# Fitting a helical minibinder to TrmJ

A tyrosine stands at the edge of a patch of leucines and phenylalanines on the target, the tRNA (cytidine/uridine-2'-O-)-methyltransferase TrmJ from Planctomycetota. An 89-residue minibinder is modelled against this site. All structures and outcomes here reflect a prediction of the interface, not a laboratory measurement.

Target sequence: MAFPANIRIVLVEPETSGNVGSAARALWTLGLSELVVVAPRCDPRDVEAYRLAHAAGCVLDSLQIVPTLETALAGTVFSVATTRRRRRVAYPVFLPAEAVSQLKQRCPDQPAAIVFGRESSGLTNPELALCSIHSSIPCAQEDHSLNLAQAVLVYCHELHQASLAPHEAQFEWRLVEHSEMEHFYARLERLLERLGAHPATTMENYLARFRRVFSRMALETRDVRLLHKLLTRIEAAQASPCPPPSADG

Starting binder: MRSLRNLLQARFFVRLLRAAARSGDRDDIIFYVVILQFLMVISGPRQRRKILRLARDILRTSPEARAIFLLLARAFRRERRSSRRRRRH

Backbone model:
């Protein structure tokens, strides 16, 4: 599927049916159709959602409801987490146009996602860590942000704009699917325990820091193979602490 | 291109490792050492040497970072095990 049809819009725990309907309208109006809702706090197919979706009811008809963000990101090779604030960020926060430019350049035909958080609280730190890059809409009023459907519209607009401009995609790089990275992270957790990591918070939060770094590295399949090979050698050393009992004498 | 990108990332993480070593934050030291080791693994031999050169001073001056680095480096000694297996066949 070619850009921008390969881009999945993900709403995490949306709190109002009206916002889901308005988001669906934004997708449809700008030529997008793939909407995924994670663990909604509302009925995304309530009559209110359909009323606000207007002609875009088909987007609601075909939306997917999944229990976790990990499930929503399954099969994607790149993802953009949207956030309201850039405060206390260890990594860059991209403008919407910059984030979409990266999607088009890196993912011209592989599945990718743009992820939006709850109306009241946005995305959590673990959810941000699952995504490849972070993006924020700069607002003129410092203490205010756009509502969920307005934020979705901004990114849908940028996706549509990018689809109208000519651009050469790089097909030389095969990015690693999210599920392959999750398998790697399970193995990495065991390495961290062996290294004596004793995180002040939780191992899950500690591991999330690695996810943020590796997601931003845009690792290729060959990179992940080398990292898995490294983990295999470490595991073999652990599982066989005395490769042959000494025959020396 | 990609090689330069890995080297620039390594410079960034060496600075963070240096700060973690000064503060004595062990989990941060583990984090940055593991990241640097992984960057070395996915890099070619030339870039691997450059990354090691960037980290040389902090590995020399931080015993904790060095200990973690050497533990991981010891795990890469597959060659010795391969040689012994060959003699058994």
């Amino acid at each position: 599927m070619a850009f921008p049809a390969n881009i999945r819009i993900v709403l995490v725990e949306p709190e109002t049916s009206g916002n889901v309907g308005s988001a669906a309208r934004a997708l449809w109006t700008l030529g997008l159709s793939e909407l995924v809702v994670v663990a909604p706090r509302c009925d995304p197919r309530d009559v209110e959602a359909y009323r606000l979706a207007h002609a875009a009811g088909c987007v609601l008809d075909s939306l997917q409801i999944v229990p976790t963000l990990e499930t929503a990101l399954a099969g994607t090779v790149f993802s953009v987490a949207t956030t309201r604030r850039r405060r206390r960020v260890a990594y860059p926060v991209f403008l919407p146009a910059e984030a979409v430019s990266q999607l088009k350049q890196r993912c011209p035909d592989q599945p990718a996602a743009i992820v939006f958080g709850r109306e009241s609280s946005g995305l959590t730190n673990p959810e941000l860590a699952l995504c490849s890059i972070h993006s924020s809409i700069p607002c003129a009023q410092e203490d205010h942000s756009l509502n969920l459907a307005q934020a979705v519209l901004v990114y849908c607009h940028e996706l549509h704009q990018a689809s109208l401009a000519p651009h050469e995609a790089q097909f030389e790089w095969r990015l690693v699917e999210h599920s392959e990275m999750e398998h790697f992270y399970a193995r990495l957790e065991r390495l961290l325990e062996r290294l004596g990591a004793h995180p002040a918070t939780t191992m899950e939060n500690y591991l999330a820091r690695f996810r943020r770094v590796f997601s931003r590295m845009a690792l290729e399949t060959r990179d992940v193979r080398l990292l898995h090979k490294l983990l295999t050698r470490i595991e073999a050393a652990q599982a066989s602490p005395c490769p042959p009992p000494s025959a020396d004498g | 291109m990609r090689s330069l990108r890995n080297l620039l990332q390594a410079r960034f993480f060496v600075r963070l490792l240096r700060a973690a070593a000064r503060s004595g934050d062990r989990d941060d030291i583990i984090f940055y050492v593991v990241i640097l080791q992984f960057l070395m693994v996915i890099s070619g031999p030339r870039q691997r040497r450059k990354i090691l050169r960037l980290a040389r001073d902090i590995l020399r001056t931080s015993p904790e970072a060095r200990a973690i680095f050497l533990l991981l480096a010891r795990a890469f000694r597959r060659e010795r095990r391969s040689s012994r297996r060959r003699r058994r066949h």

The binder lays helix 2 across the patch, with further contacts from helices 1 and 4. Residues numbered up to 89 below are the binder's, and higher numbers are the target's. Each step mutates the working design, meaning the best one so far.

## Helix 2 and the hydrophobic patch

Step 1 is Arg2→Ser/Phe38→Thr/Ala75→Gly. Arg2 forms salt bridges with the target's Glu220 and Asp223, Phe38 nestles among Phe184, Leu188, Phe214, Leu227 and Leu230, and Ala75 touches Ile234. Predicted binding is reduced, and the starting design stays. The variant has no reliable placement, but a small, polar threonine probably leaves the pocket underfilled.

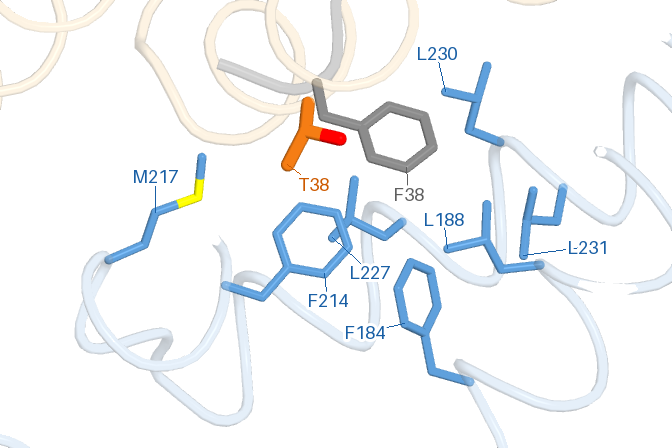
Phe38→Thr, old side chain gray and new orange, with target residues including Phe184, Phe214 and Leu227 in blue. These views use one predicted model apiece and draw its polar contacts as dashes; some don't hold up in repeat predictions, and the text doesn't count them.

Step 2, Arg26→Phe/Ala75→Val, replaces an arginine hydrogen-bonded to the Gly196 backbone and the alanine beside Ile234. The pair is predicted to destabilize the complex greatly and is dropped. No dependable structure emerges, so a lost hydrogen bond and crowding by valine are both possible causes.

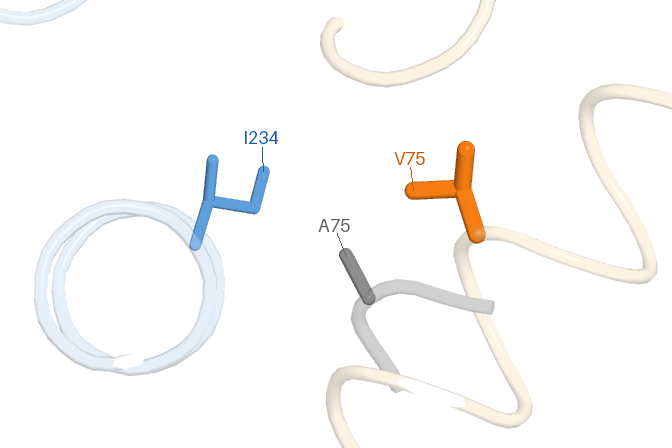
Ala75→Val beside target Ile234, overlaid on the earlier pose.

Step 3 tries Ile30→Leu/Ile42→Asn/Leu72→Ala. Ile30 rests on Leu195 and Ala197, Ile42 on Asp223 and Leu227, and Leu72 on Leu191. The variant is predicted to bind far more weakly and is set aside. Its pose is uncertain, though asparagine and alanine likely give up useful nonpolar surface.

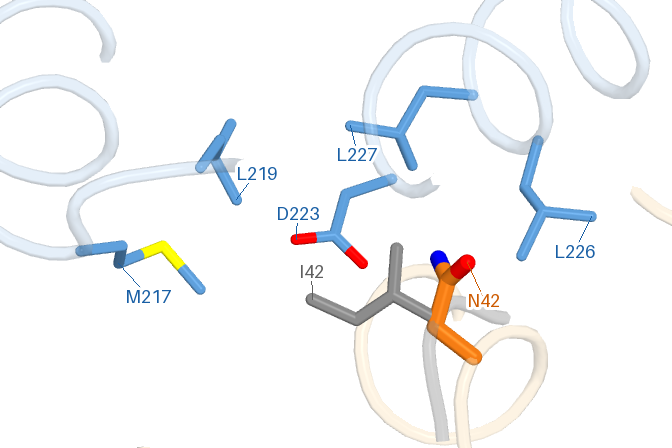
Ile42→Asn near target Met217, Asp223 and Leu227, overlaid on the earlier pose.

Step 4 is Ile35→Arg/Phe76→Met/Arg78→Lys. Ile35 lies against Phe210, Val213 and Phe214, and Phe76 against Leu230 and Arg233, while Arg78 has no regular partner. This set underperforms badly in silico and is discarded. The binder cannot be placed with confidence, and burying a charge at position 35 is the likeliest problem.

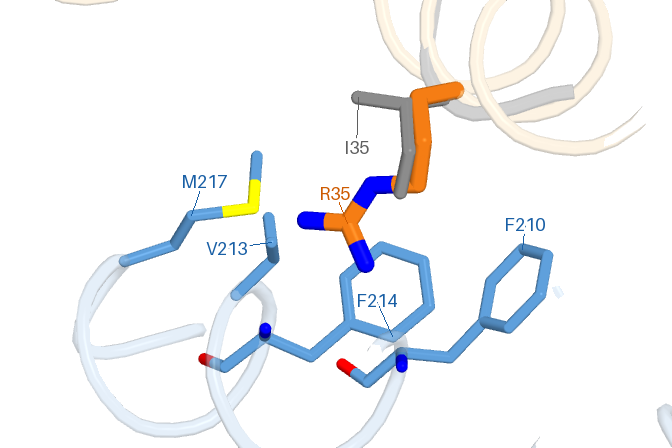
Ile35→Arg near target Phe210, Val213 and Phe214, overlaid on the earlier pose.

In step 5, Phe31→Lys/Met40→Arg/Ala55→Val, only Phe31 starts in steady contact, meeting Tyr206, Arg209 and Phe210. Predicted binding is essentially unchanged, so the working design stands. Lysine keeps those partners and the backbone hydrogen bond to Tyr206, perhaps because its carbon chain substitutes for the ring. Elsewhere, some packing is gained, while the Asp28 salt bridge to Arg209 and part of Ile35's packing are lost.

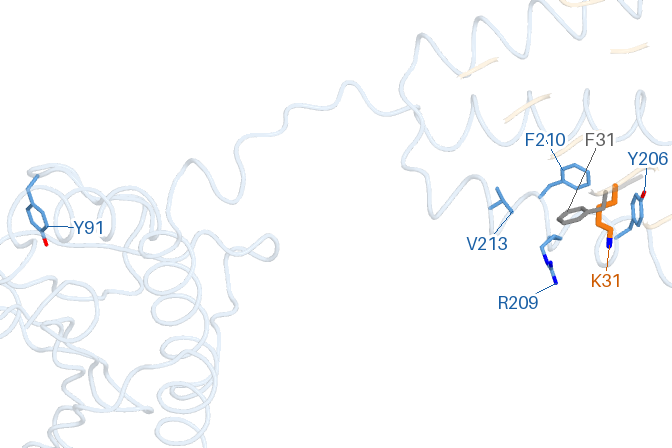
Phe31→Lys with target Tyr206, Arg209 and Phe210.

Step 6, Phe38→Trp/Leu72→Ala, enlarges the ring in the pocket and shortens the side chain touching Leu191. It is computed to be strongly unfavorable and is not kept. With no trustworthy pose, the cause could be an oversized ring, lost leucine packing or both.

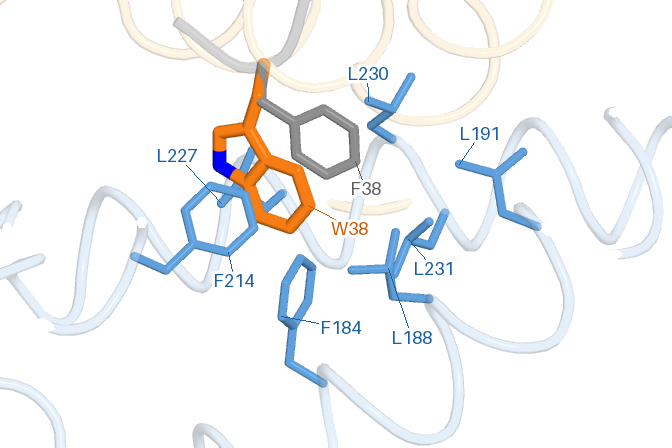
Phe38→Trp among target Phe184, Leu188 and Phe214, overlaid on the earlier pose.

## The target loop and the helix 4 flank

Step 7 is Asp27→Val/Ala75→Ser. Asp27 hydrogen-bonds to the backbone of His198 in a target loop and, through its own backbone, to Tyr206. Ala75 faces Ile234. Predicted binding is sharply reduced, and neither mutation is kept. The geometry is unresolved, but valine's side chain cannot hydrogen-bond, and serine may suit a nonpolar neighbor poorly.

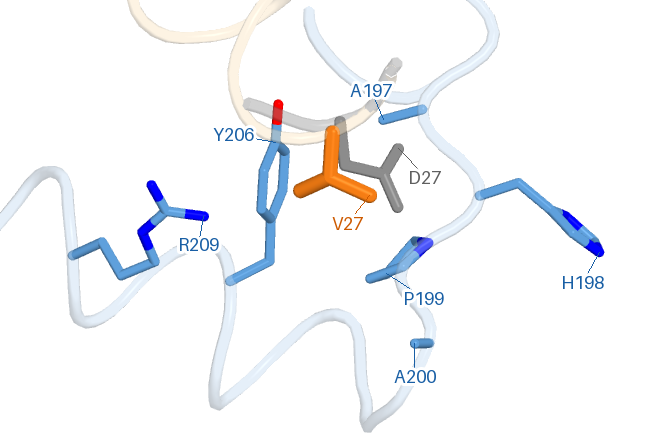
Asp27→Val near target His198 and Tyr206, overlaid on the earlier pose.

Step 8, Leu8→Arg/Ala75→Gly, changes a leucine with no steady target partner and that same alanine. The pair is predicted to stabilize the complex and enters the working design. Arg8 makes no lasting contact, and Gly75 only grazes Leu230, Arg233 and Ile234, so the contacts do not explain the gain. The result does suggest that glycine was not the main trouble in step 1.

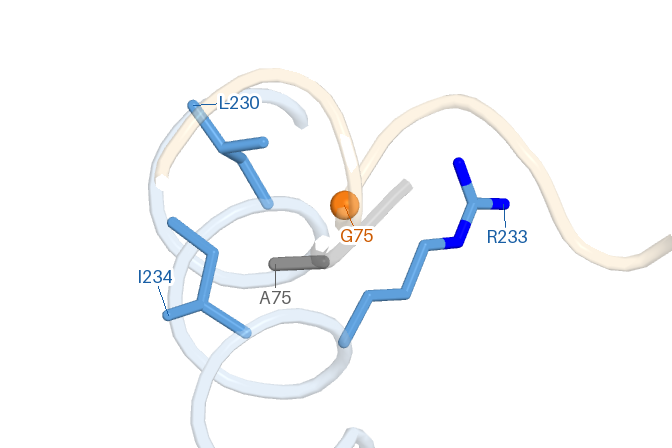
Ala75→Gly near target Leu230, Arg233 and Ile234, with the old binder overlaid on the new pose.

Step 9 tries Arg5→Gln/Ile68→Tyr/Arg78→Asp. Ile68 now leans on Leu195, and neither arginine engages the target consistently. The variant underperforms in silico and is dropped. Tyr68 keeps the packing and adds a hydrogen bond to the Leu195 backbone, while Asp78 brushes Arg233. Nothing here accounts for the loss, a reminder that an added hydrogen bond does not guarantee improvement.

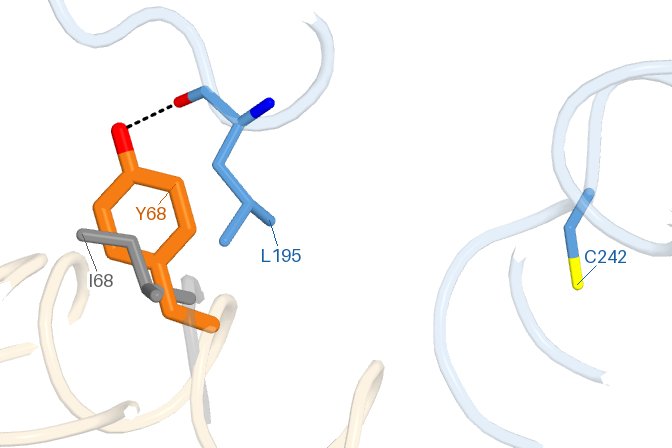
Ile68→Tyr with target Leu195 and Cys242.

Step 10, Arg5→Ala/Asp27→Ser/Glu64→Gln, alters the aspartate at His198 and Tyr206 along with two residues lacking steady contacts. The variant is predicted to bind much more weakly and is discarded. Its placement is doubtful, but serine may be too short to hold the loop backbone.

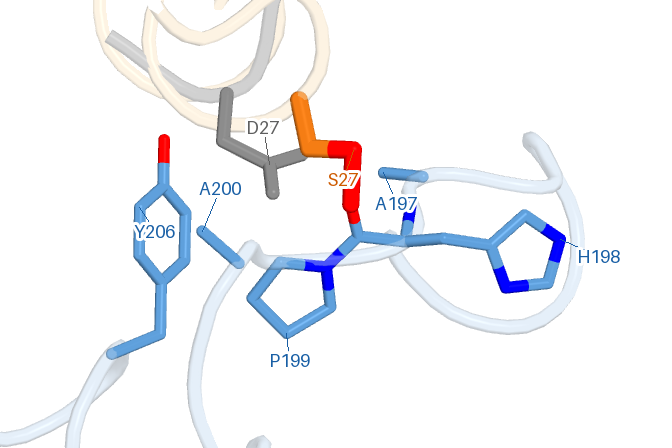
Asp27→Ser with target His198, Pro199 and Tyr206.

## The helix 2 face and its borders

Step 11 is Asp27→Asn/Ile35→Leu/Ile42→Leu, covering the loop contact, the isoleucine on Phe210, Val213 and Phe214, and the isoleucine on Asp223 and Leu227. Predicted binding is improved, and all three carry forward. Each keeps its partners, while Phe38 gains Leu231 and Phe13 loosens from Val213. Similar chemistry in a different shape may seat the helix better, though no single mutation can be credited.

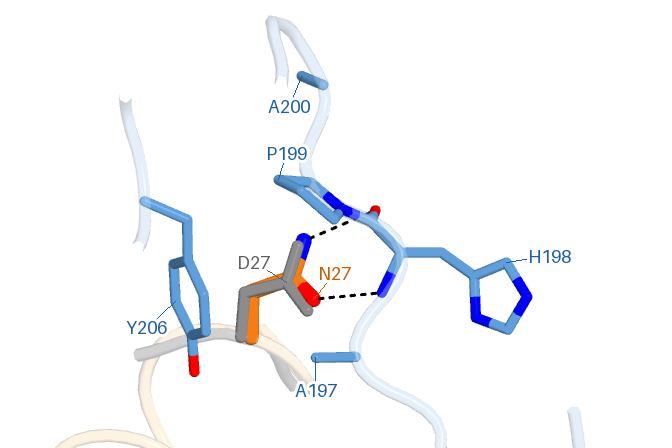
Asp27→Asn with target His198, Pro199 and Tyr206.

Step 12 tries Gln9→Phe/Arg78→Pro/Glu79→Leu. Gln9 has no regular partner, Arg78 now touches Ala237, and Glu79 lies against Arg233. Predicted binding is about the same, and the set is not adopted. Phe9 reaches Met217, Leu79 meets Leu226 and Leu72 gains Leu195, but Pro78 only skims Arg233. Proline may disturb helix 4 enough to cancel the added packing.

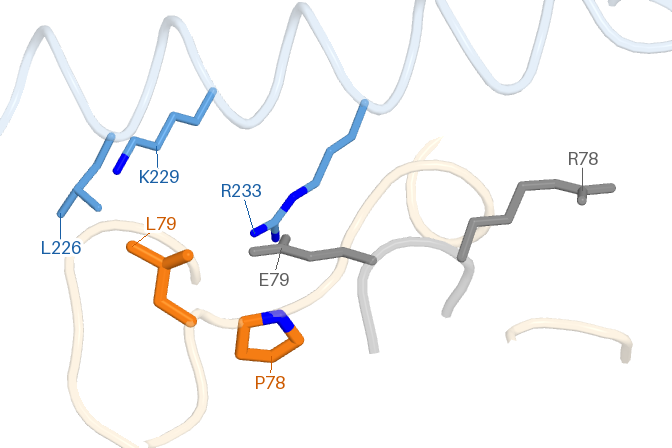
Arg78→Pro/Glu79→Leu near target Leu226, Lys229 and Arg233, with the old binder overlaid on the new pose.

Step 13, Asn27→Asp/Phe31→Tyr/Glu79→Ser, changes two neighbors of Tyr206 and the glutamate on Arg233. It is computed to be roughly neutral, leaving the working design in place. Asp27 keeps the loop contacts, Tyr31 adds a hydrogen bond to the Arg209 backbone, and Ser79 loses touch with the target. Shape and hydrogen bonding seem to matter more than charge at position 27.

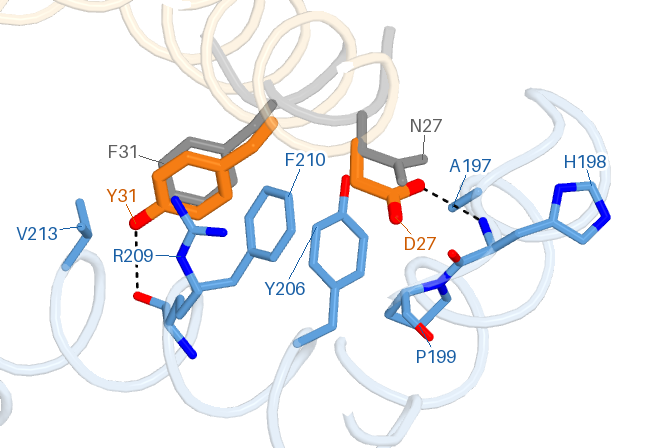
Asn27→Asp/Phe31→Tyr with target His198, Tyr206 and Arg209.

Step 14 makes Phe12→Tyr/Phe13→Trp in helix 1, where Phe12 has no steady contact and Phe13 just reaches Val213. The variant is predicted to bind more tightly and becomes the working design. Trp13 now rests against Val213, while Tyr12 remains unengaged. The larger ring plausibly closes a gap, although it is not tested alone.

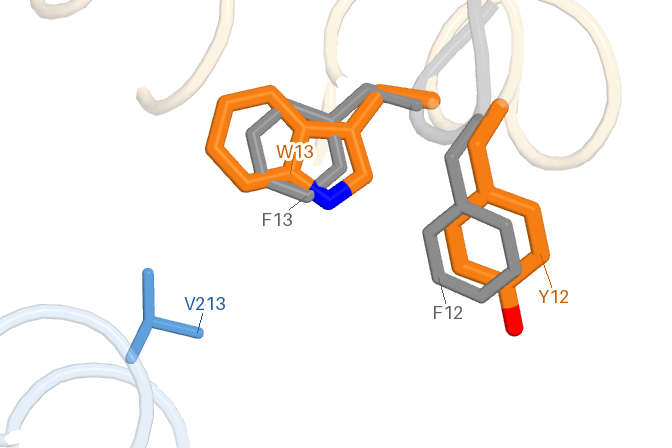
Phe12→Tyr/Phe13→Trp with target Val213.

Step 15, Phe38→Tyr/Ile68→Leu, changes the pocket phenylalanine and an isoleucine on Leu195. The pair is predicted to destabilize the complex severely and is rejected. No reliable pose results, but the pocket probably offers a buried hydroxyl no partner. Threonine, tryptophan and tyrosine at position 38 have now all accompanied losses, though always alongside other mutations.

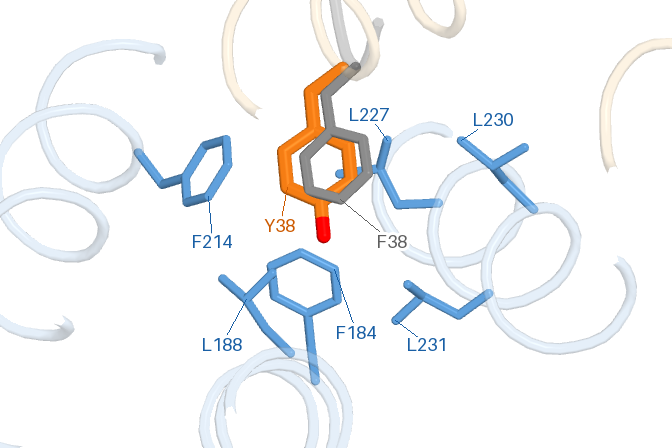
Phe38→Tyr among target Phe184, Phe214 and Leu231, overlaid on the earlier pose.

Step 16 is Ile30→Arg/Ala67→Val. Ile30 covers Leu195 and Ala197, and Ala67 has no consistent contact. Predicted binding is greatly reduced, so both mutations are dropped. The binder shifts, and Arg30 retains only Ala197. Despite new contacts elsewhere, the hydrogen bonds from Arg26 and Asn27 to the backbone of Leu195, Gly196 and His198 disappear. Isoleucine probably helps hold this end of the helix against the loop.

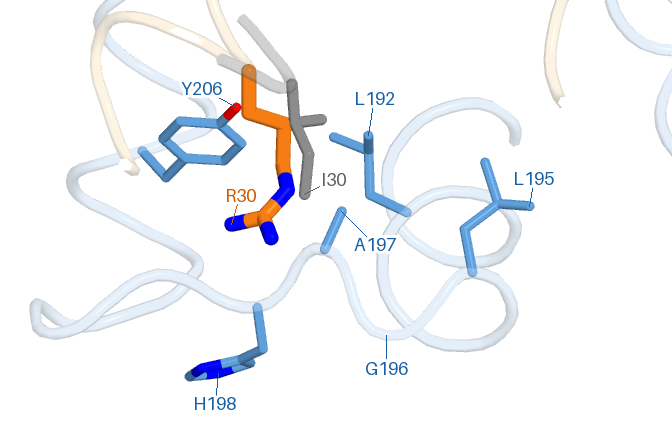
Ile30→Arg with target Leu195, Gly196, Ala197 and His198.

## Helix 4 and the adjoining tail

Step 17, Glu64→Asp/Arg81→Ile, involves two residues without steady target partners. Predicted binding is effectively unchanged, and the working design stays. Neither replacement engages the target, which likely explains the indifference. Elsewhere, Phe76 gains packing with Leu230, and Arg26 loses its bond to Gly196.

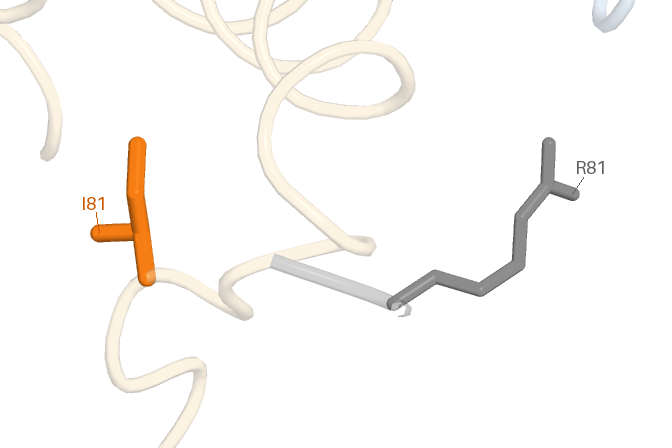
Arg81→Ile, with the old binder overlaid on the new pose and no target residue near enough to draw.

Step 18 tries Phe76→Glu/Glu79→Leu/Ser83→Arg. Phe76 and Glu79 make only glancing contact with Leu230 and Arg233, respectively, and Ser83 has no regular partner. The variant outperforms the working design in silico and replaces it. Leu79 settles against Leu226, Lys229 and Leu230, Glu76 and Arg83 add no firm contact, and Val41 loses Leu227. Leucine likely extends the nonpolar interface, a benefit that the neighboring proline may have masked in step 12.

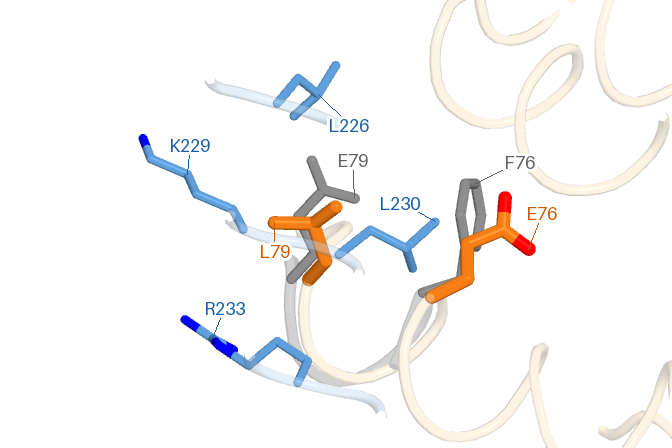
Phe76→Glu/Glu79→Leu with target Leu226, Lys229, Leu230 and Arg233.

## The whole interface

The step 18 design is the best overall and is predicted to bind far more tightly than the start, with a confidently modelled interface. It carries Leu8→Arg/Phe12→Tyr/Phe13→Trp/Asp27→Asn/Ile35→Leu/Ile42→Leu/Ala75→Gly/Phe76→Glu/Glu79→Leu/Ser83→Arg.

Final binder: MRSLRNLRQARYWVRLLRAAARSGDRNDIIFYVVLLQFLMVLSGPRQRRKILRLARDILRTSPEARAIFLLLARGERRLRRSRRRRRRH

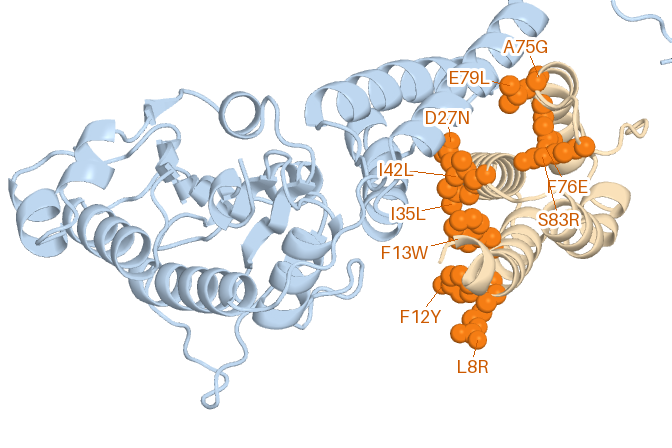
The final complex, target pale blue and binder pale orange, with side chains that differ from the start as orange spheres.

The predictions favor a nonpolar face on binder helix 2, with phenylalanine at 38 in the target's pocket and aliphatic side chains at 30, 34, 35, 41 and 42. At the loop, they favor asparagine or aspartate at 27, supported by Arg26, to hydrogen-bond with the target backbone. Position 31, beside the target's Tyr206, appears more permissive, accepting phenylalanine, tyrosine or lysine. Around the edges, the favored design has tryptophan at 13, glycine at 75 and leucine at 79, with salt bridges from Arg2 and Asp28 to the target's Asp223 and Arg209.

Because mutations come in groups, the cautions are inferences too. The predictions argue against charged or polar residues at 30, 35 and 42, resizing the side chain or adding a hydroxyl at 38, valine or serine at 27, and trimming Leu72 to alanine.